The binder covers a largely helical face of a toxin from Mesorhizobium, where several positively charged arginines are interspersed with nonpolar side chains, including a tryptophan.

Target sequence: MKRALRLRPAARKDIREIWDYTSRTWSRAKANEYVRMLTGSLNVVDVNPGLARPAGIGEAGLRKFVAGSHVLYFHIEPESIDVVRILHGSMDPKLHL

Starting binder, a 91-residue minibinder: MNVATVTATTESGETIKVKVYIIDLGEPDDVLFESSNGYSSEMFTAEELGLDDDSEDYVEVDLYNDNDEVVEKIRISKEDLKKIIEEAKKQ

Folding the sequences together gives this model.
Amino acid sequence: MKRALRLRPAARKDIREIWDYTSRTWSRAKANEYVRMLTGSLNVVDVNPGLARPAGIGEAGLRKFVAGSHVLYFHIEPESIDVVRILHGSMDPKLHL
Amino acid sequence: MNVATVTATTESGETIKVKVYIIDLGEPDDVLFESSNGYSSEMFTAEELGLDDDSEDYVEVDLYNDNDEVVEKIRISKEDLKKIIEEAKKQ
Repeated sequence: MKRALRLRPAARKDIREIWDYTSRTWSRAKANEYVRMLTGSLNVVDVNPGLARPAGIGEAGLRKFVAGSHVLYFHIEPESIDVVRILHGSMDPKLHL
Repeated sequence: MNVATVTATTESGETIKVKVYIIDLGEPDDVLFESSNGYSSEMFTAEELGLDDDSEDYVEVDLYNDNDEVVEKIRISKEDLKKIIEEAKKQ
């Protein structure tokens, strides 16, 4: 991954909560696999930024990318990807951004 | 996400290699451990591992199978983990 991956405190909390939920619901192995998939999807965006669509809400220029059952919300900067939130696809993003 | 390999010791004294997945995001506190045969740990912060606590040289980590049963307990050097985390921050 060329860009540095940066999670804001809220996004870090989002990942922890996703891990906790997945672990309790299925297993630690499934939770680890899912979190690796979520964070690994940002490597895909780093290689191909055009796959990230405009979020249409929140901070100006915010992008989104769907991974599994979640939507990652982030900014793409020259040297970093700044992850703002990671929300379940069923959530109304306006209430959480 | 950074991935590195660390040496761990099992309860029987066997030395094994373990993948460490580091979520290095401004403060690389979140780590995951996975053995070469696919058993997984919990997700830890550096504080949960006690990396700043000098009273012990090692952390003990449980490895789980797909049924959430502990199948292995391993010890990993705190010094090795700190080095891996520090190296991840340089990248």

All structures and binding effects described here come from computer prediction, not laboratory measurement. Each design is made from, and compared with, the reference: the best design so far, initially the starting binder. Swaps are always in the binder.

## Design 1: Y21T, S41L, M43V

The binder's Tyr21 rests against target Arg36, and its Ser41 backbone hydrogen-bonds to target Asn32. Its Met43 touches target Arg16 and Trp19, with a backbone hydrogen bond to the former. If Y21T, S41L and M43V were the only differences from the reference, would binding remain the same?

Prediction: No, it would decrease. No reliable bound arrangement emerges. Threonine and valine may be too short to replace the old contacts, but the three effects cannot be separated.

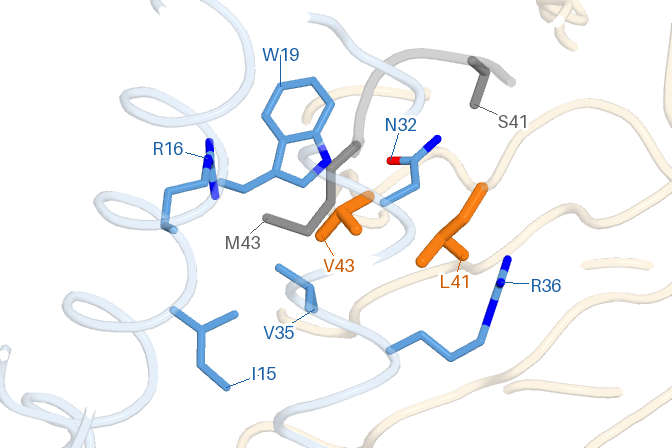
Close-up of M43V and S41L with target Arg16, Trp19 and Asn32, old side chains in gray, new ones in orange and target residues in blue. Each close-up shows one of several predicted models, with close polar atoms joined by dashes; the description keeps to bonds found in a majority of the models.

## Design 2: Y64E

Tyr64, on a binder strand, lies against target Arg28. Does the binder bind the target better with Y64E?

Prediction: No, worse. The binder's placement becomes uncertain. Glutamate offers a complementary charge, but an aromatic ring gives arginine a broad surface to lie on, which may matter more here.

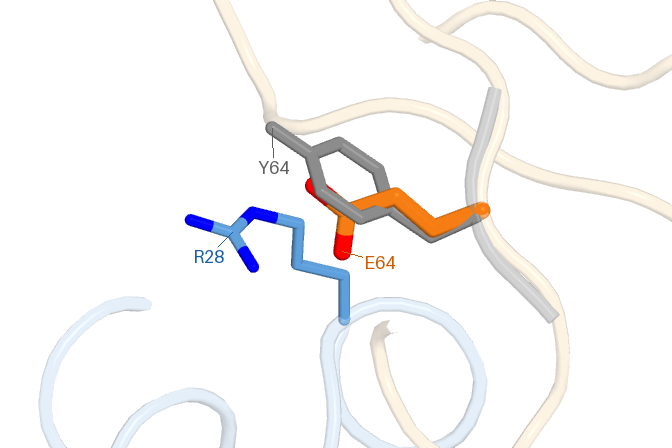
Y64E laid onto the earlier design's pose, with target Arg28.

## Design 3: L32H, E34F, M43L

The binder's Leu32 touches target Asn32, its Glu34 forms a salt bridge with target Arg36, and its Met43 meets target Arg16 and Trp19. Would the variant with L32H, E34F and M43L outcompete the reference for the target?

Prediction: No, plausibly it would lose. It finds no convincing position on the target. Phenylalanine cannot form Glu34's salt bridge, though either other swap could share the blame.

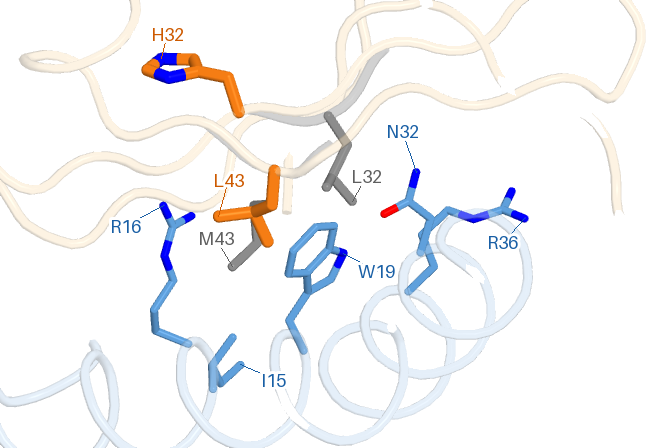
M43L and L32H laid onto the earlier design's pose, with target Arg16, Trp19 and Asn32.

## Design 4: L25N

Leu25, in a binder loop, only grazes Leu5 on a target strand. If L25N were the only change, would binding remain the same?

Prediction: No, it would increase. The backbone of Asn25 hydrogen-bonds to the backbone of target Leu5. A small polar residue may help the loop settle against the strand's exposed edge. L25N is carried into the new reference.

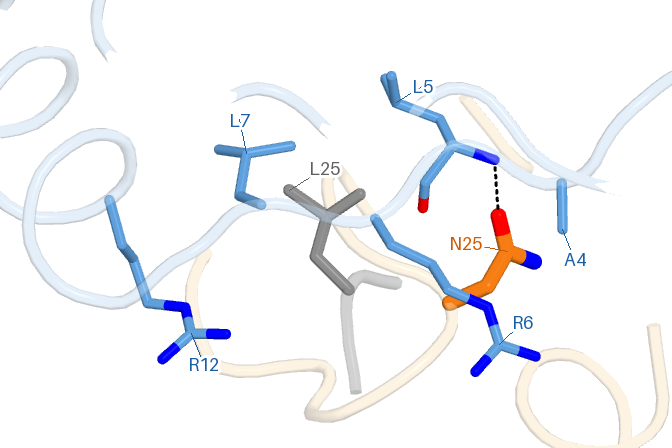
L25N with target Ala4, Leu5, Arg6, Leu7 and Arg12.

## Design 5: M43L

In this reference, the binder's Met43 nestles among target Ile15, Arg16 and Trp19, and its backbone hydrogen-bonds to Arg16. Does the binder bind better with M43L?

Prediction: No, worse. Leu43 keeps the hydrogen bond and touches Arg16 and Trp19, but loses Ile15. Shorter and branched, leucine probably cannot span the whole patch.

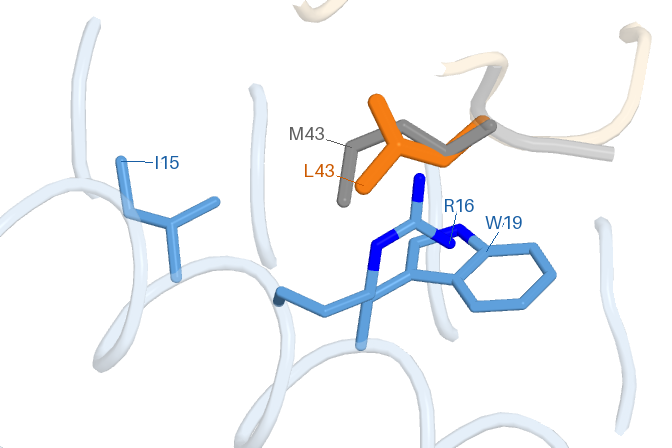
M43L with target Ile15, Arg16 and Trp19.

## Design 6: Y64E

The binder now carries Asn25, and its Tyr64 still leans on target Arg28. Would a Y64E variant outcompete this reference?

Prediction: No, plausibly it would lose by a wide margin. No dependable complex appears, suggesting that the added loop contact cannot make up for losing the ring.

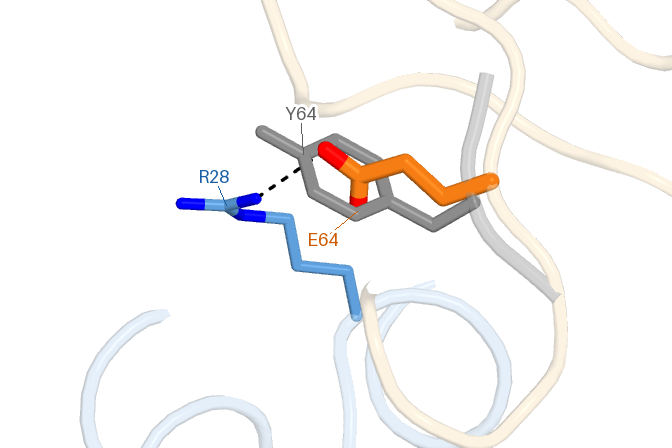
Y64E with target Arg28.

## Design 7: E27S

The binder's loop residue Glu27 makes only glancing contact with target Arg12. With E27S as the sole difference, would binding stay the same?

Prediction: No, it would increase. The Ser27 backbone hydrogen-bonds to target Arg12, and the binder's Gln91 gains a hydrogen bond to the backbone of target Met1. Neither uses the serine side chain, so the benefit may be indirect, through loop shape. This design becomes the reference.

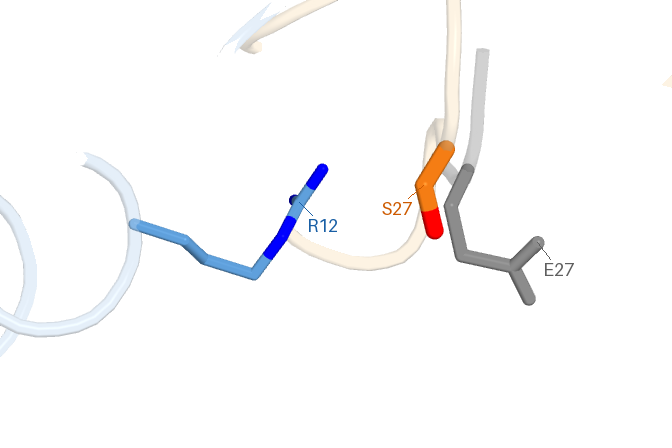
E27S with target Arg12.

## Design 8: Q91E

Gln91, at the binder's C-terminus, hydrogen-bonds to the backbone of target Met1, while its own backbone bonds to target Arg6. Does Q91E make the binder bind better?

Prediction: No, worse. Glu91 merely brushes target Ala4 and Arg6, and the salt bridge from binder Asp30 to target Arg12 disappears. Glutamine's amide can donate a hydrogen bond and glutamate's carboxylate cannot, which may explain the loosened end.

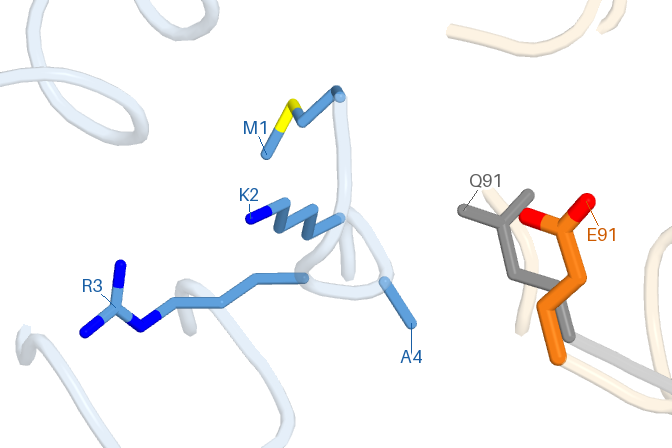
Q91E with target Met1, Lys2, Arg3 and Ala4.

## Design 9: N25L

The binder's Asn25 now touches target Ala4 and bonds to the backbone of target Leu5 through both its backbone and its side chain. Would the N25L variant outcompete the reference?

Prediction: No, plausibly it would lose. Leu25 retains only the bond between backbones. Elsewhere, binder Met1, Met43 and Gln91 lose their contacts with target Arg36, Ile15 and Met1, respectively. Asparagine's amide, which leucine lacks, probably helps hold the binder in place.

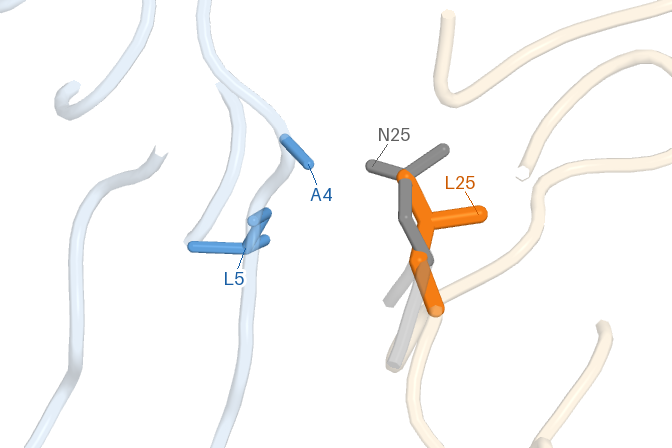
N25L with target Ala4 and Leu5.

## Design 10: S27A, S40A, M43F

The binder's Ser27 backbone bonds to target Arg12, its Ser40 touches target Ala29, and its Met43 spans target Ile15, Arg16 and Trp19. If S27A, S40A and M43F were made together, would binding remain the same?

Prediction: No, it would increase. Ala27 has no lasting target contact, Ala40 touches Ala29 and Asn32, and Phe43 covers methionine's three partners without its backbone hydrogen bond. Binder Tyr21 gains a hydrogen bond to target Arg36, while binder Asp24 and Asp30 lose salt bridges to target Arg12 and Arg16, and Gln91 lets go of target Met1. Closer nonpolar packing may outweigh those losses, though no one swap can be credited. All three enter the reference.

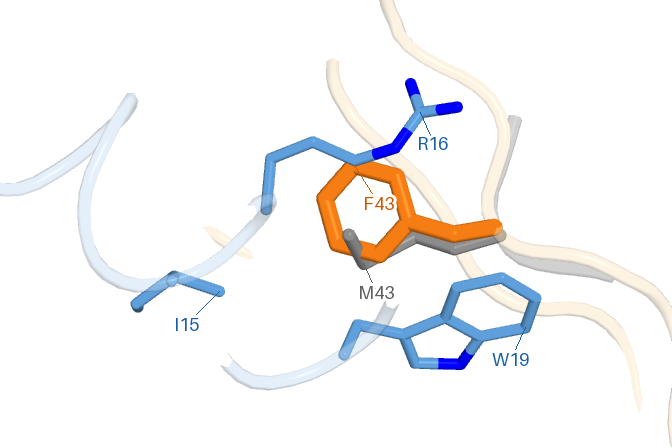
M43F with target Ile15, Arg16 and Trp19.

## Design 11: N25L, A27S, F43L

The binder's Asn25 holds target Ala4 and Leu5, its Ala27 has no regular partner, and its Phe43 covers target Ile15, Arg16 and Trp19. Does the binder bind better with N25L, A27S and F43L?

Prediction: No, far worse. The complex cannot be modelled with confidence. Leucine was unfavorable at both 25 and 43 when tried singly, so those two swaps are the likelier causes.

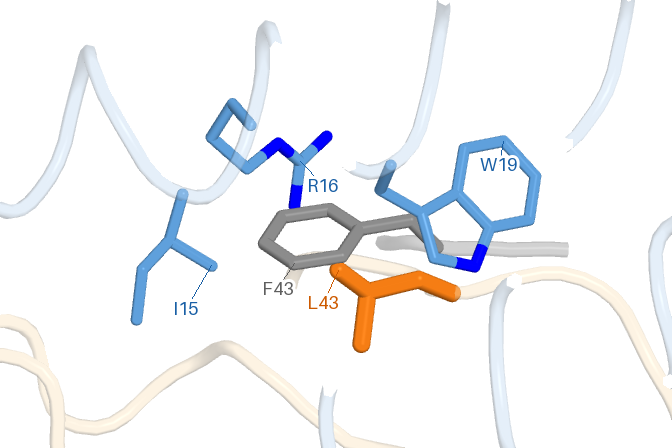
F43L with target Ile15, Arg16 and Trp19.

## Design 12: L32A, F43L, Y64D

The binder's Leu32 touches target Asn32 and Val35, its Phe43 fills the patch beside target Trp19, and its Tyr64 meets target Arg28. Would a variant with L32A, F43L and Y64D outcompete the reference?

Prediction: No, plausibly it would lose heavily. Ala32 only skims target Trp19 and Asn32, Leu43 misses Ile15, and Asp64 forms a salt bridge with Arg28. The binder shifts, gaining contacts near its N-terminus but parting its Tyr21 from target Arg36. Three smaller side chains probably give up more packing than the new contacts repay.

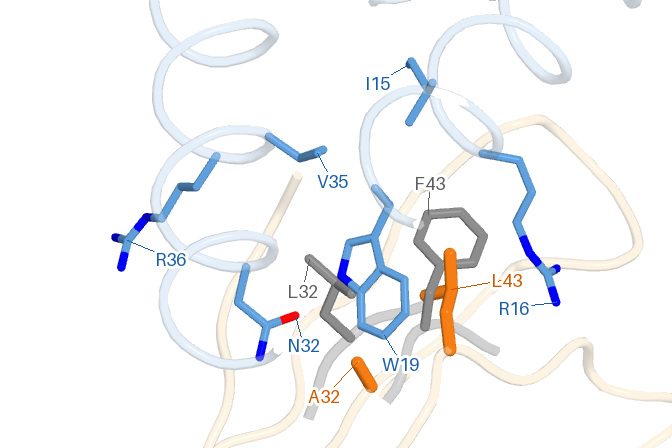
F43L and L32A with target Ile15, Arg16, Trp19, Asn32 and Val35.

## Design 13: M1I, D24Q, D30P

The binder's Met1 touches target Arg36, its Asp24 lies against target Leu7 and bonds to its backbone, and its Asp30 pairs with target Arg12. With M1I, D24Q and D30P, would binding remain the same?

Prediction: No, it would decrease sharply. The binder's position is left unresolved. Proline removes a salt bridge partner and constrains the loop, a possible cause that is not tested alone.

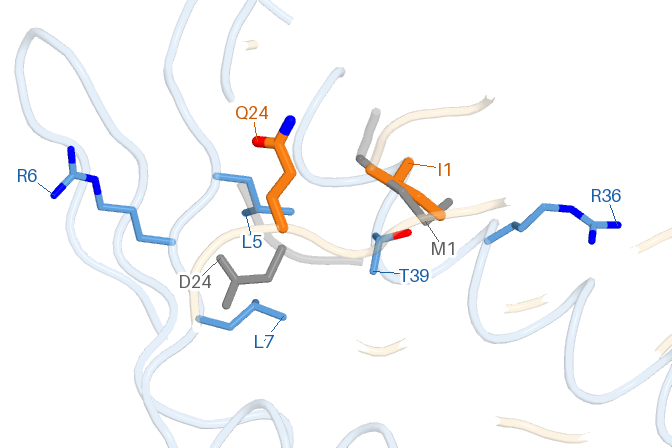
M1I and D24Q with target Leu5, Leu7, Arg36 and Thr39.

## Design 14: Y64E

In the reference containing Phe43, the binder's Tyr64 remains against target Arg28. Does this binder bind better with Y64E?

Prediction: No, far worse. Again no trustworthy complex forms. The same direction in three backgrounds suggests that charge is a poor substitute for tyrosine here.

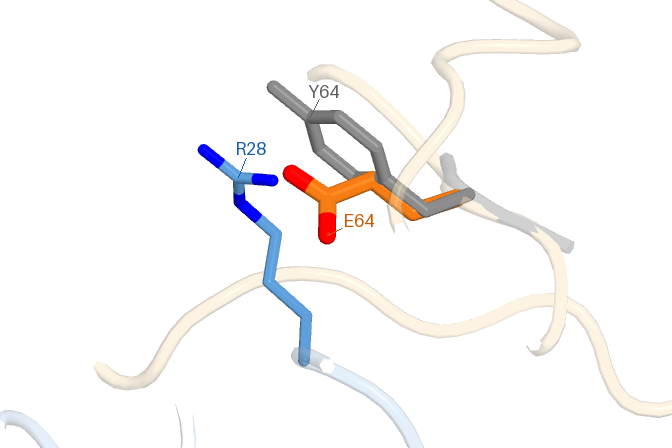
Y64E laid onto the earlier design's pose, with target Arg28.

## Design 15: D30S, E42I, E47N

The binder's Asp30 and Glu47 form salt bridges with target Arg12. Its Glu42 does so with target Arg28 and also touches Trp19. Would the variant with D30S, E42I and E47N outcompete the reference?

Prediction: No, plausibly it would fall far behind. No clear binding mode is found. Removing three negative charges probably weakens attraction to the arginines, although their individual shares are unknown.

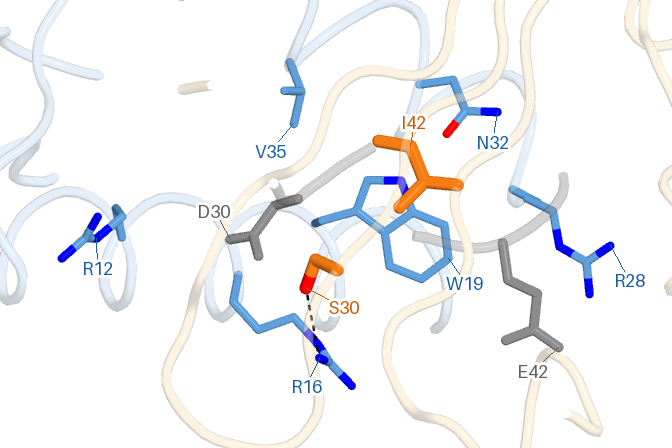
E42I and D30S with target Arg12, Arg16, Trp19 and Arg28.

## Design 16: N25L

The binder's Asn25 sits against target Ala4 and Leu5, hydrogen-bonded to the latter's backbone. If N25L alone distinguished a design from this reference, would binding be unchanged?

Prediction: No, it would drop steeply. The binder cannot be placed reliably. With Gln91's bond to target Met1 already gone, this edge of the interface may depend more on asparagine.

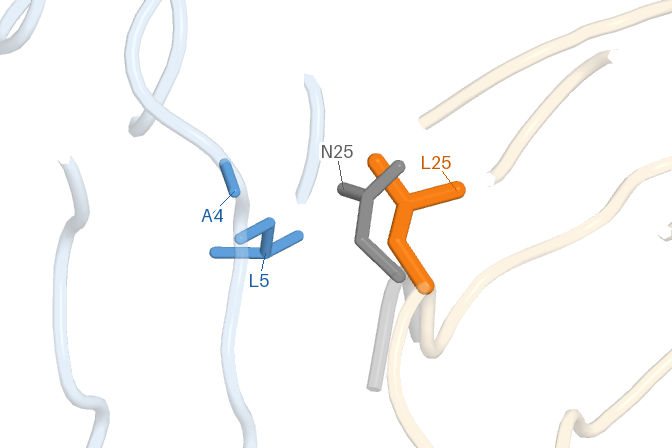
N25L with target Ala4 and Leu5.

## Design 17: D24A, E42D, F43Y

The binder's Asp24 touches and hydrogen-bonds to target Leu7, its Glu42 meets target Trp19 and Arg28, and its Phe43 covers target Ile15, Arg16 and Trp19. Does the binder bind better with D24A, E42D and F43Y?

Prediction: Yes, better. Ala24 touches target Leu5 and Leu7, Asp42 keeps the Arg28 salt bridge and Trp19 contact, and Tyr43 retains all three partners. Binder Gly26 gains a backbone bond with target Leu5, while binder Ser41 and Asp68 lose hydrogen bonds to target Asn32 and Arg28. A closer fit along the target strand may explain the gain, but no swap is isolated. All three join the reference.

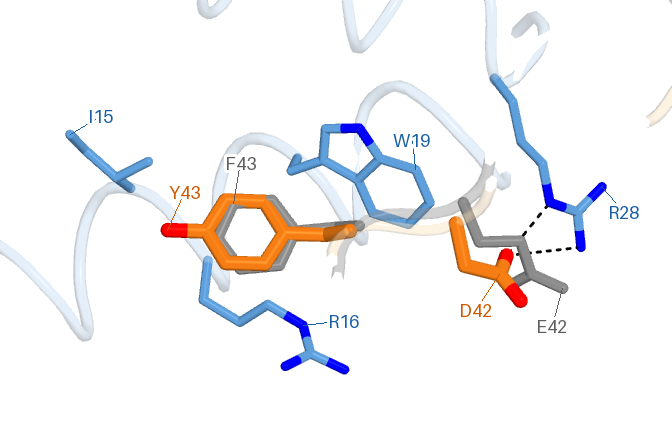
F43Y and E42D with target Ile15, Arg16, Trp19 and Arg28.

## Design 18: E47R

The binder's loop residue Glu47 forms a salt bridge with target Arg12. Would the E47R variant outcompete the reference?

Prediction: No, plausibly it would lose. Arg47 makes no persistent contact with the target. Reversing the charge removes the salt bridge and probably adds repulsion.

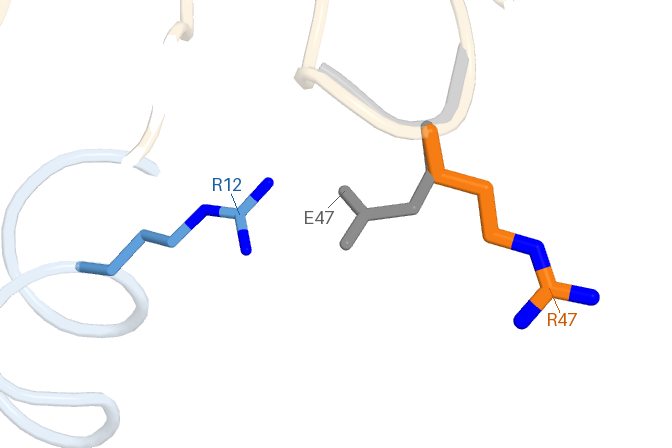
E47R with target Arg12.

## Design 19: M1W, Y43F, Y64W

The binder's Met1 touches target Arg36, its Tyr43 covers target Ile15, Arg16 and Trp19, and its Tyr64 rests on target Arg28. With M1W, Y43F and Y64W, would binding remain the same?

Prediction: No, it would decrease greatly. Trp1 touches target Val35 and Arg36 and hydrogen-bonds to Thr39, and Trp64 still meets Arg28. However, binder Phe43 and Ile23 lose target Ile15, and binder Ala24 loses target Leu5 and Leu7. Phenylalanine reached Ile15 in an earlier reference, so the bulky tryptophans may be displacing the binder, though this is not tested separately.

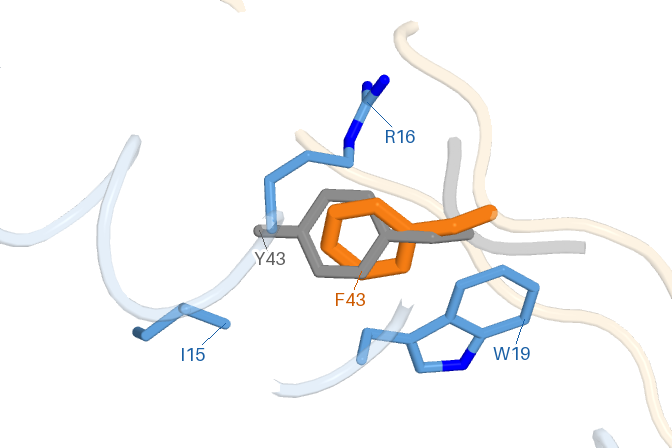
Y43F with target Ile15, Arg16 and Trp19.

## What the target asks of a binder

The best design overall is Design 17, which differs from the start by D24A, L25N, E27A, S40A, E42D and M43Y. It is predicted to bind far better than the starting binder, with a confidently modelled interface.

Final sequence: MNVATVTATTESGETIKVKVYIIANGAPDDVLFESSNGYASDYFTAEELGLDDDSEDYVEVDLYNDNDEVVEKIRISKEDLKKIIEEAKKQ

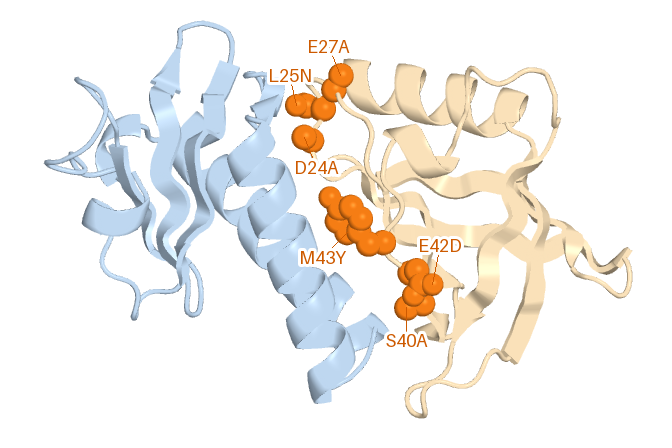
The whole final complex, with the target in pale blue, the binder in pale orange and side chains that differ from the start as orange spheres.

The predictions favor asparagine at binder position 25, where it hydrogen-bonds to the backbone of target Leu5, and tyrosine at 64, against target Arg28. Single swaps support both. At 43 they favor a side chain long enough to span target Ile15, Arg16 and Trp19; phenylalanine and tyrosine do so, though each arrives alongside other swaps. Alanines at binder positions 24, 27 and 40 also belong to improved combinations, without individual credit.

Around these positions, the favored design answers the target's arginines with acids: binder Asp30 and Glu47 for Arg12, Glu48 for Arg16, Asp42 and Asp68 for Arg28, and Glu34 for Arg36. Binder Tyr21 also meets target Arg36, and binder Leu32 lies against target Trp19 and Asn32.

The predictions argue against leucine at 25 or 43, an acid in place of Tyr64, a positive charge at 47, and removing several interface acids at once. Glutamate at 91 is also disfavored where it was tried, and tryptophans at 1 and 64 warrant caution. Even on this positively charged surface, negative charge is predicted to serve best alongside good packing and hydrogen bonds to the target's backbone.